Biochemist: The target is a DUF3920 family protein from the Bacillus cereus group.

Target sequence: MPILYGEVNRTYIESVLNELLDGEFHSSIRKKLLIEDLTYDTEYTPFKLIGGYPEEKTQASCLPPHEGETLVRKVIFFTESIGIAINHYFGRVPQSPMFNEIVNIYIKFVVIHELVHVQQFKNGLTMEKYNSSTYDDSEEEEEANKKAEELLTSEGSFQREVAKFIIENKSVYNDDVGELHNIYIQQFQVHNS

Starting nanobody, numbered sequentially along the chain: QVQLVESGGGLVQAGGSLRLSCAASESISSFYAMGWFRQAPGPEREFVATIIIRPGLIYYRNSVKGRFTISRDNAKNTVYLQMNNMKPEDTAVYYCAARRSVYASNLLDYDYWGQGTQVTVSS

Backbone model:
Amino acid sequence: MPILYGEVNRTYIESVLNELLDGEFHSSIRKKLLIEDLTYDTEYTPFKLIGGYPEEKTQASCLPPHEGETLVRKVIFFTESIGIAINHYFGRVPQSPMFNEIVNIYIKFVVIHELVHVQQFKNGLTMEKYNSSTYDDSEEEEEANKKAEELLTSEGSFQREVAKFIIENKSVYNDDVGELHNIYIQQFQVHNS
Amino acid sequence: QVQLVESGGGLVQAGGSLRLSCAASESISSFYAMGWFRQAPGPEREFVATIIIRPGLIYYRNSVKGRFTISRDNAKNTVYLQMNNMKPEDTAVYYCAARRSVYASNLLDYDYWGQGTQVTVSS
Repeated sequence: MPILYGEVNRTYIESVLNELLDGEFHSSIRKKLLIEDLTYDTEYTPFKLIGGYPEEKTQASCLPPHEGETLVRKVIFFTESIGIAINHYFGRVPQSPMFNEIVNIYIKFVVIHELVHVQQFKNGLTMEKYNSSTYDDSEEEEEANKKAEELLTSEGSFQREVAKFIIENKSVYNDDVGELHNIYIQQFQVHNS
Repeated sequence: QVQLVESGGGLVQAGGSLRLSCAASESISSFYAMGWFRQAPGPEREFVATIIIRPGLIYYRNSVKGRFTISRDNAKNTVYLQMNNMKPEDTAVYYCAARRSVYASNLLDYDYWGQGTQVTVSS
């Protein structure tokens, strides 16, 4: 995929994040997750850093509260990592209105997933558990994926199918592109000539 | 095959400066990332500095931030490491490395390595 990585996707990803977080999507999700009473900042940076090294697979993170507080203070989105992941899983989809919608859905998934962690902290998730080496296999991580899939599925069949690829860590291949296109046309009522 | 050739190593007094060069046998724009790693006596190479070629993001090991600067010259297919205010703990063999792969998380994902150049900082 000749040019999708790193340059165009990060700027575009930030614009999608801005639209989602500044608009009705964010407030709707906060309402559905019962976290409207919480205040947190949102921040974008290209990568999570470990000892200064750019770790490329983490796509979002909750930052702990200030010492003495128990709630999430900030949600960080790692915009280069998100773009890398989208290109890894969906980069075989041609540039198109459908691809732009896939990007939107992917970023919605990341946002919902991480806001479920905000809810989990409100309900007693500890930073020790969140940072543990087994967290990726945790019930909390599974819940975040499941709630993101459920909320996206409520938007339609195309959202459900895209979320399925995300949860299964499955890259789109040529046969998948055609199936996605058919579902996309049907849901968005795009006229074929 | 891809060849990376380091130069510029040597002996320097504490507080001094050295500049390392890494000449690549092909355009550095063909790589996703290039970087510098070092190995002192001990089992592991450690990250020093990296440049993500597109879009040109630069990262440093925390202990060298503010003292070392990575840069590139696309016309010469060369990446540089300017090392200022050097300390005895900077003594190591310095390696240039490159990778084409994306979605990497550690130095094991770097496919191309130079032979290394010795840097020694005397106290």

Structural biologist: Every structure and effect on binding here is a computed judgment from modelling the interface, not a measurement.

Biochemist: What does Y110F do in CDR3?

Structural biologist: It scores below the starting design. Both rings only graze target Tyr53, and the binder's framework Phe47 gains contact with target Pro54, so the contacts don't explain the cost of removing the hydroxyl.

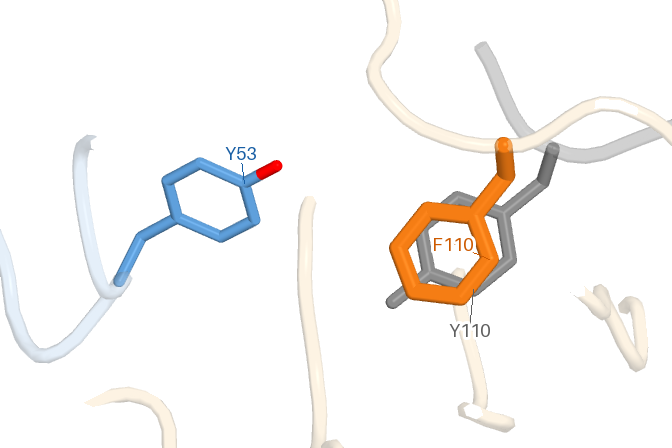
Y110F beside target Tyr53, with the old side chain gray, the new one orange and target residues blue. Dashes in these pictures mark polar contacts in a single prediction; the description keeps to bonds found in a majority of the models.

Biochemist: And R99Q, in the same loop?

Structural biologist: Predicted affinity is far lower. Arg99 forms a salt bridge with target Glu56, while the glutamine design has no reliable docking position. Glutamine can hydrogen-bond but is neutral, suggesting that the positive charge matters.

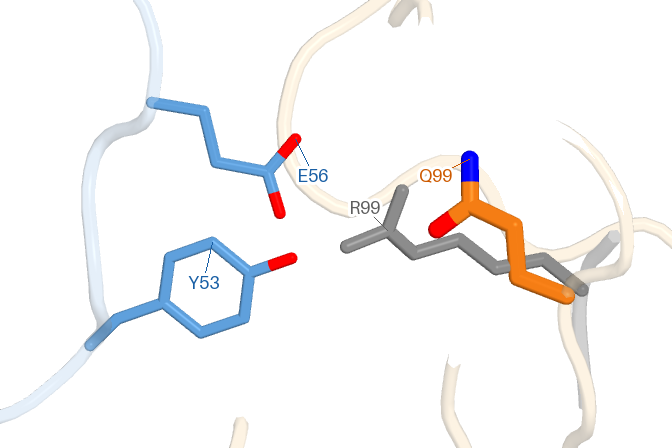
R99Q overlaid on the earlier pose, with target Tyr53 and Glu56.

Biochemist: How does L57V fare in CDR2?

Structural biologist: It ranks much lower. Leu57 rests against target Pro46, and with valine the model cannot place the binder convincingly. Valine is also hydrophobic, but may be too short to reach.

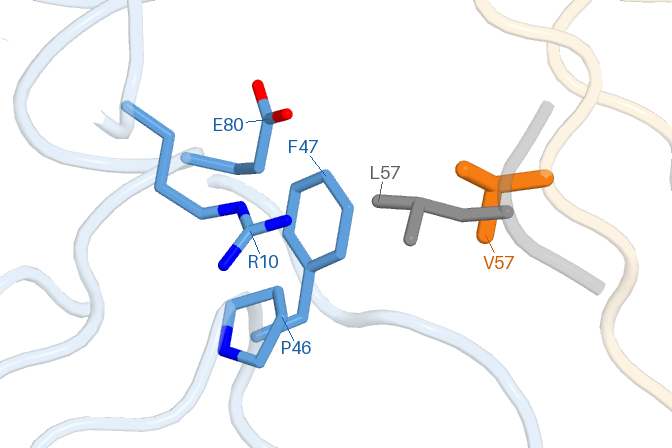
L57V with target Arg10, Pro46, Phe47 and Glu80.

Biochemist: What about I52R, also in CDR2?

Structural biologist: The predicted effect is strongly negative. Ile52 only brushes target Phe47, yet arginine leaves the binding mode uncertain. Perhaps a long, charged side chain fits poorly beside that aromatic ring.

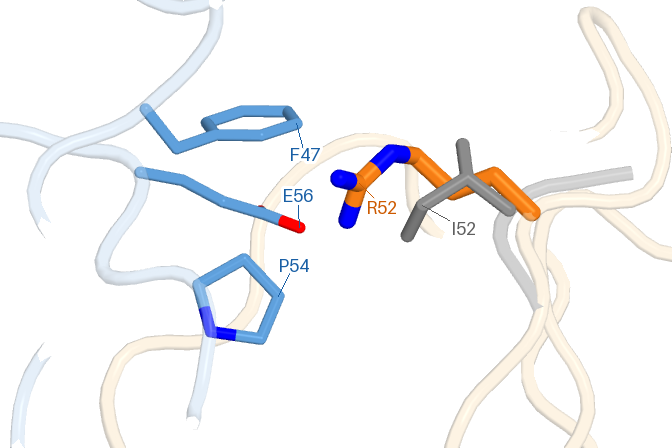
I52R overlaid on the earlier pose, with target Phe47, Pro54 and Glu56.

Biochemist: Back in CDR3, what happens with Y103E?

Structural biologist: It is predicted to weaken binding sharply. Tyr103 lies against target Lys57, Ile84 and His88, and no dependable complex emerges with glutamate. A small acidic group probably cannot replace the ring's broad packing surface, even near a lysine.

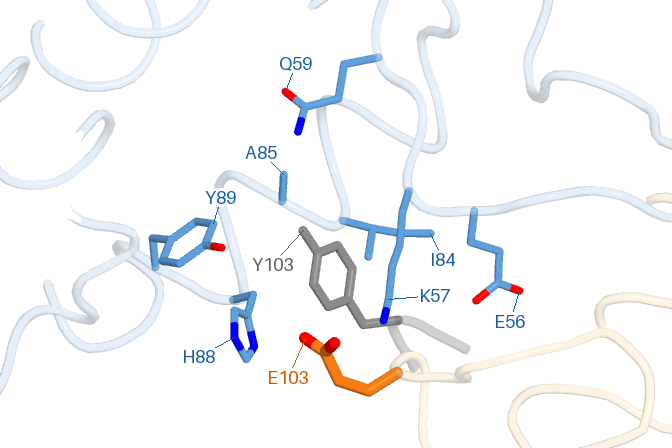
Y103E overlaid on the earlier pose, with target residues including Lys57, Ile84 and His88.

Biochemist: What comes of P55T in CDR2?

Structural biologist: It ranks higher and becomes the current lead. Pro55 lightly touches target Arg10 and Glu80, and threonine only skims Glu80, but binder Leu57 now packs against Glu80. Removing proline's backbone constraint may let the loop settle differently.

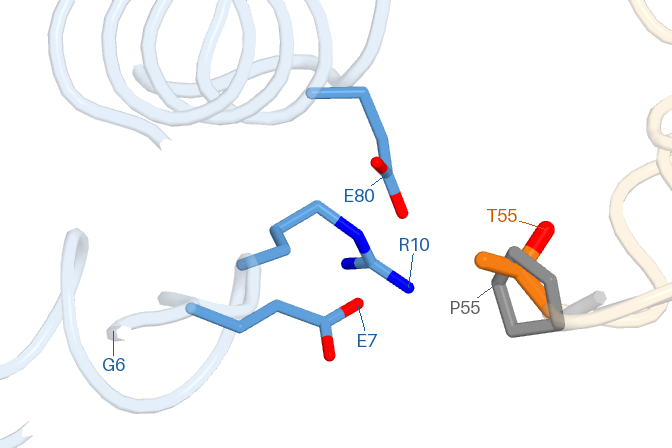
P55T with target Gly6, Glu7, Arg10 and Glu80.

Biochemist: With Thr55 in place, what does Y32E do in CDR1?

Structural biologist: It scores far below the current lead. Tyr32 hydrogen-bonds to target Glu56 and packs against it, whereas the glutamate design finds no trustworthy pose. Losing the ring and putting like charges together could both contribute.

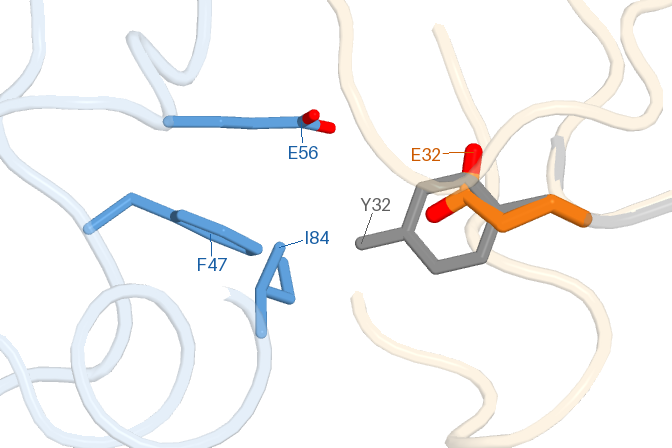
Y32E overlaid on the earlier pose, with target Phe47, Glu56 and Ile84.

Biochemist: And Y103H?

Structural biologist: Predicted affinity is much lower. In the current lead, Tyr103 makes a backbone hydrogen bond to target Glu56 and covers Lys57 and the helical residues Ile84, Ala85, His88 and Tyr89. With histidine, the docking is unresolved. A smaller, more polar ring apparently cannot fill this patch.

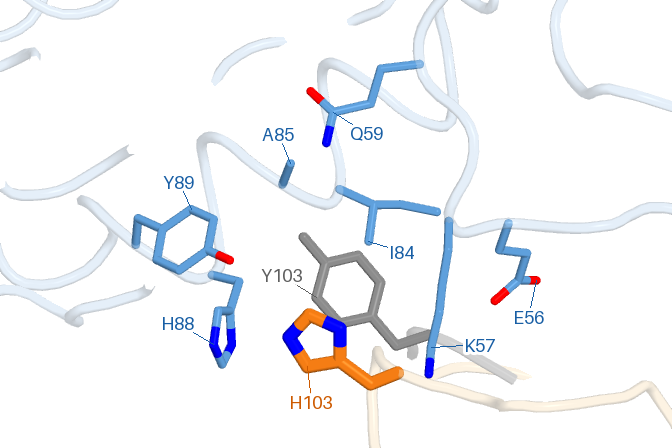
Y103H with target residues including Lys57, Ile84, His88 and Tyr89.

Biochemist: Where does L57F rank?

Structural biologist: Far lower. Leucine nestles against target Pro46 and Glu80, while phenylalanine loses Pro46 and hardly reaches Glu80. Binder Tyr103 also loses target Tyr89. Together with valine, this suggests that shape matters beyond hydrophobicity.

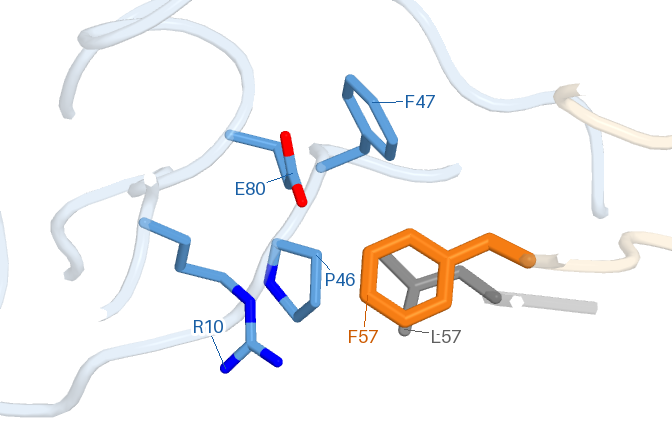
L57F with target Arg10, Pro46, Phe47 and Glu80.

Biochemist: What is the effect of Y32I?

Structural biologist: The predicted effect is very negative. Tyrosine's hydrogen bond and packing with target Glu56 give way to an uncertain pose. Isoleucine adds no charge, so repulsion cannot be the whole explanation at this position.

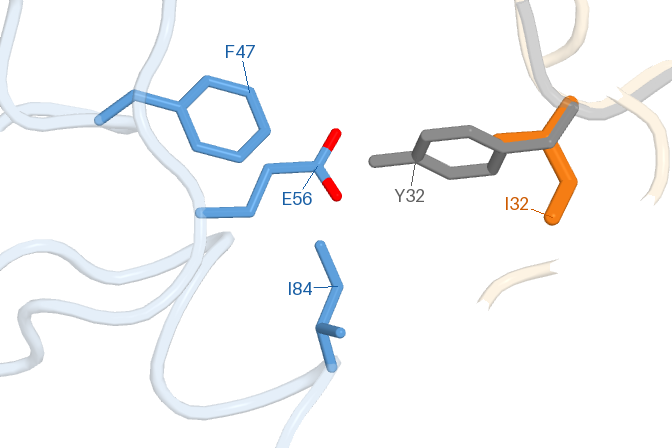
Y32I overlaid on the earlier pose, with target Phe47, Glu56 and Ile84.

Biochemist: How about R99K?

Structural biologist: This substitution is predicted to strengthen binding, and it joins Thr55 in the current lead. Lysine keeps the salt bridge to target Glu56. Binder Tyr32 gains packing against target Ile84, and binder Val102 against Glu56 and Lys57. The more compact charged group may let its neighbours approach more closely.

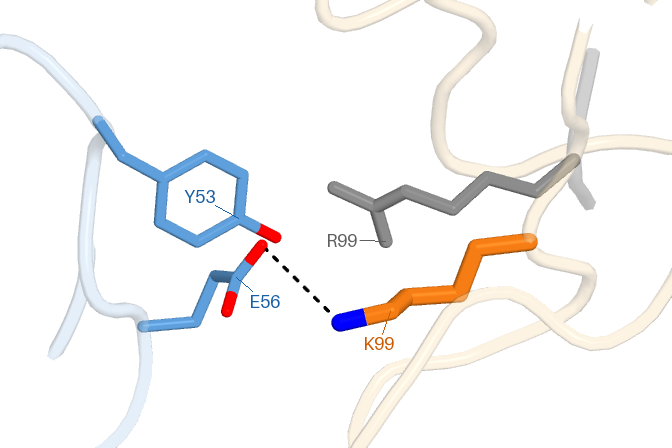
R99K with target Tyr53 and Glu56.

Biochemist: On that background, what does Y59R do in CDR2?

Structural biologist: It ranks much lower. Tyr59 sits against target Phe47, Leu49 and Pro54, and arginine yields no credible placement. That nonpolar loop surface seems better suited to a ring than to a flexible, charged side chain.

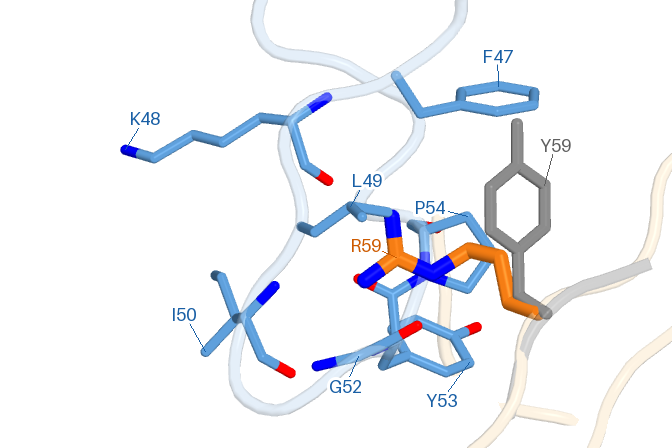
Y59R overlaid on the earlier pose, with target residues including Phe47, Leu49 and Pro54.

Biochemist: And Y32S?

Structural biologist: It scores below the current lead. Tyr32 packs against target Glu56 and Ile84, but serine holds no consistent contact, and binder Val102 loses Glu56 and Lys57. Binder Tyr103 gains a hydrogen bond to target Tyr89, and binder Leu107 meets target Tyr53, apparently without making up the loss.

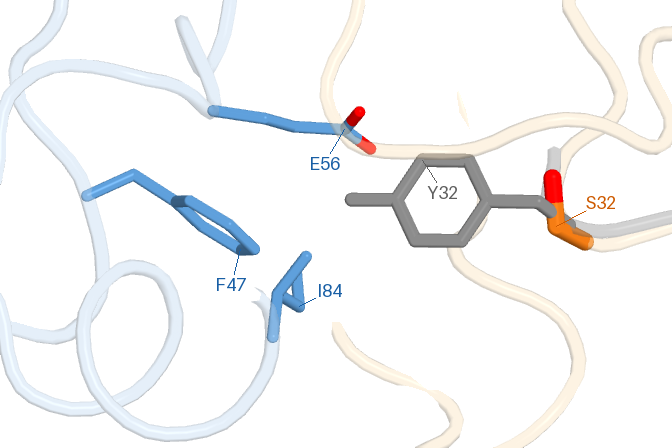
Y32S with target Phe47, Glu56 and Ile84.

Biochemist: What happens with L57D?

Structural biologist: Predicted affinity is lower. Aspartate trades leucine's packing against target Pro46 and Glu80 for a salt bridge with Arg10, and the binder shifts. Binder Tyr32 now hydrogen-bonds to Glu80, and binder Asn62 meets target Gly51 through packing and a backbone hydrogen bond. However, Tyr32 and Val102 lose target Glu56, and Val102 loses Lys57. The new polar contacts seem not to repay the lost packing.

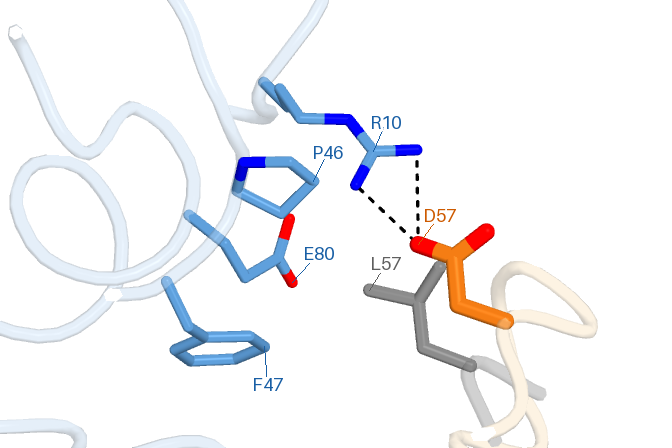
L57D with target Arg10, Pro46, Phe47 and Glu80.

Biochemist: What does Y32E do now that Lys99 is present?

Structural biologist: The predicted effect is again strongly negative. Glutamate keeps none of tyrosine's steady contact with target Glu56 and Ile84, and binder Val102 and Tyr103 both lose target Lys57. The tyrosine may help support the neighbouring CDR3 contacts.

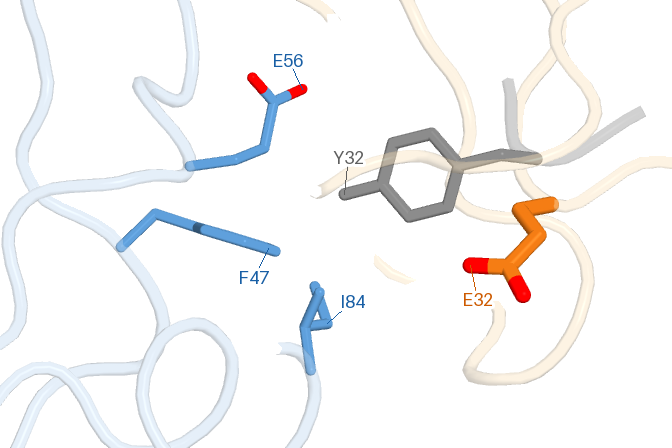
Y32E with target Phe47, Glu56 and Ile84.

Biochemist: And V102W in CDR3?

Structural biologist: It scores far below the current lead. Valine fits against target Glu56, Lys57 and Ile84, while tryptophan leaves the complex without a well-defined arrangement. The large ring probably crowds this space.

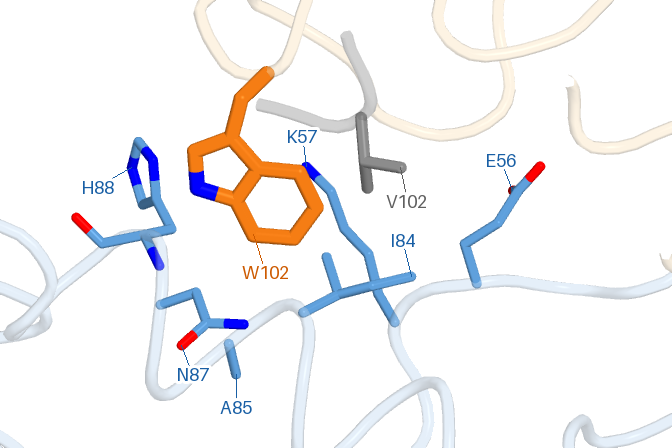
V102W overlaid on the earlier pose, with target residues including Glu56, Lys57 and Ile84.

Biochemist: Which design comes out best overall?

Structural biologist: The one carrying P55T and R99K. It ranks far higher than the start, with a confidently predicted interface.

Final sequence: QVQLVESGGGLVQAGGSLRLSCAASESISSFYAMGWFRQAPGPEREFVATIIIRTGLIYYRNSVKGRFTISRDNAKNTVYLQMNNMKPEDTAVYYCAAKRSVYASNLLDYDYWGQGTQVTVSS

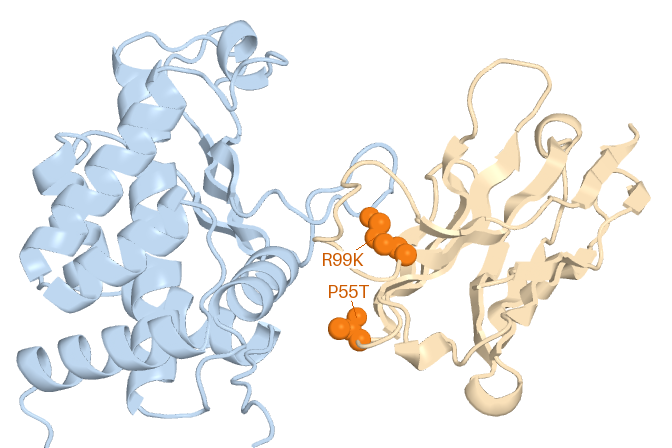
The final complex, with the target pale blue, the binder pale orange and the side chains that differ from the start as orange spheres.

Biochemist: So what does this target want from a binder?

Structural biologist: The predictions favor a positive charge at binder position 99 facing target Glu56, with lysine ahead of arginine. Around it, they favor tyrosine at 32 against Glu56 and Ile84, compact valine at 102, and tyrosine at 103 across Lys57 and the helix bearing Ile84, His88 and Tyr89.

In CDR2, they favor Tyr59 on target Phe47, Leu49 and Pro54, Leu57 against Pro46 and Glu80, and threonine over proline at 55. Binder Ile52 and Tyr110 are worth keeping too. The modelled interface also pairs binder Arg54 with target Glu7, binder Phe47 with Gly52 and Tyr53, and binder Thr50 with Pro54, though no substitution tests these.

The predictions argue against neutralizing position 99, replacing the interface tyrosines, changing the shape at 57, adding bulk at 102, or putting charges in place of the packing residues, even when a new salt bridge forms.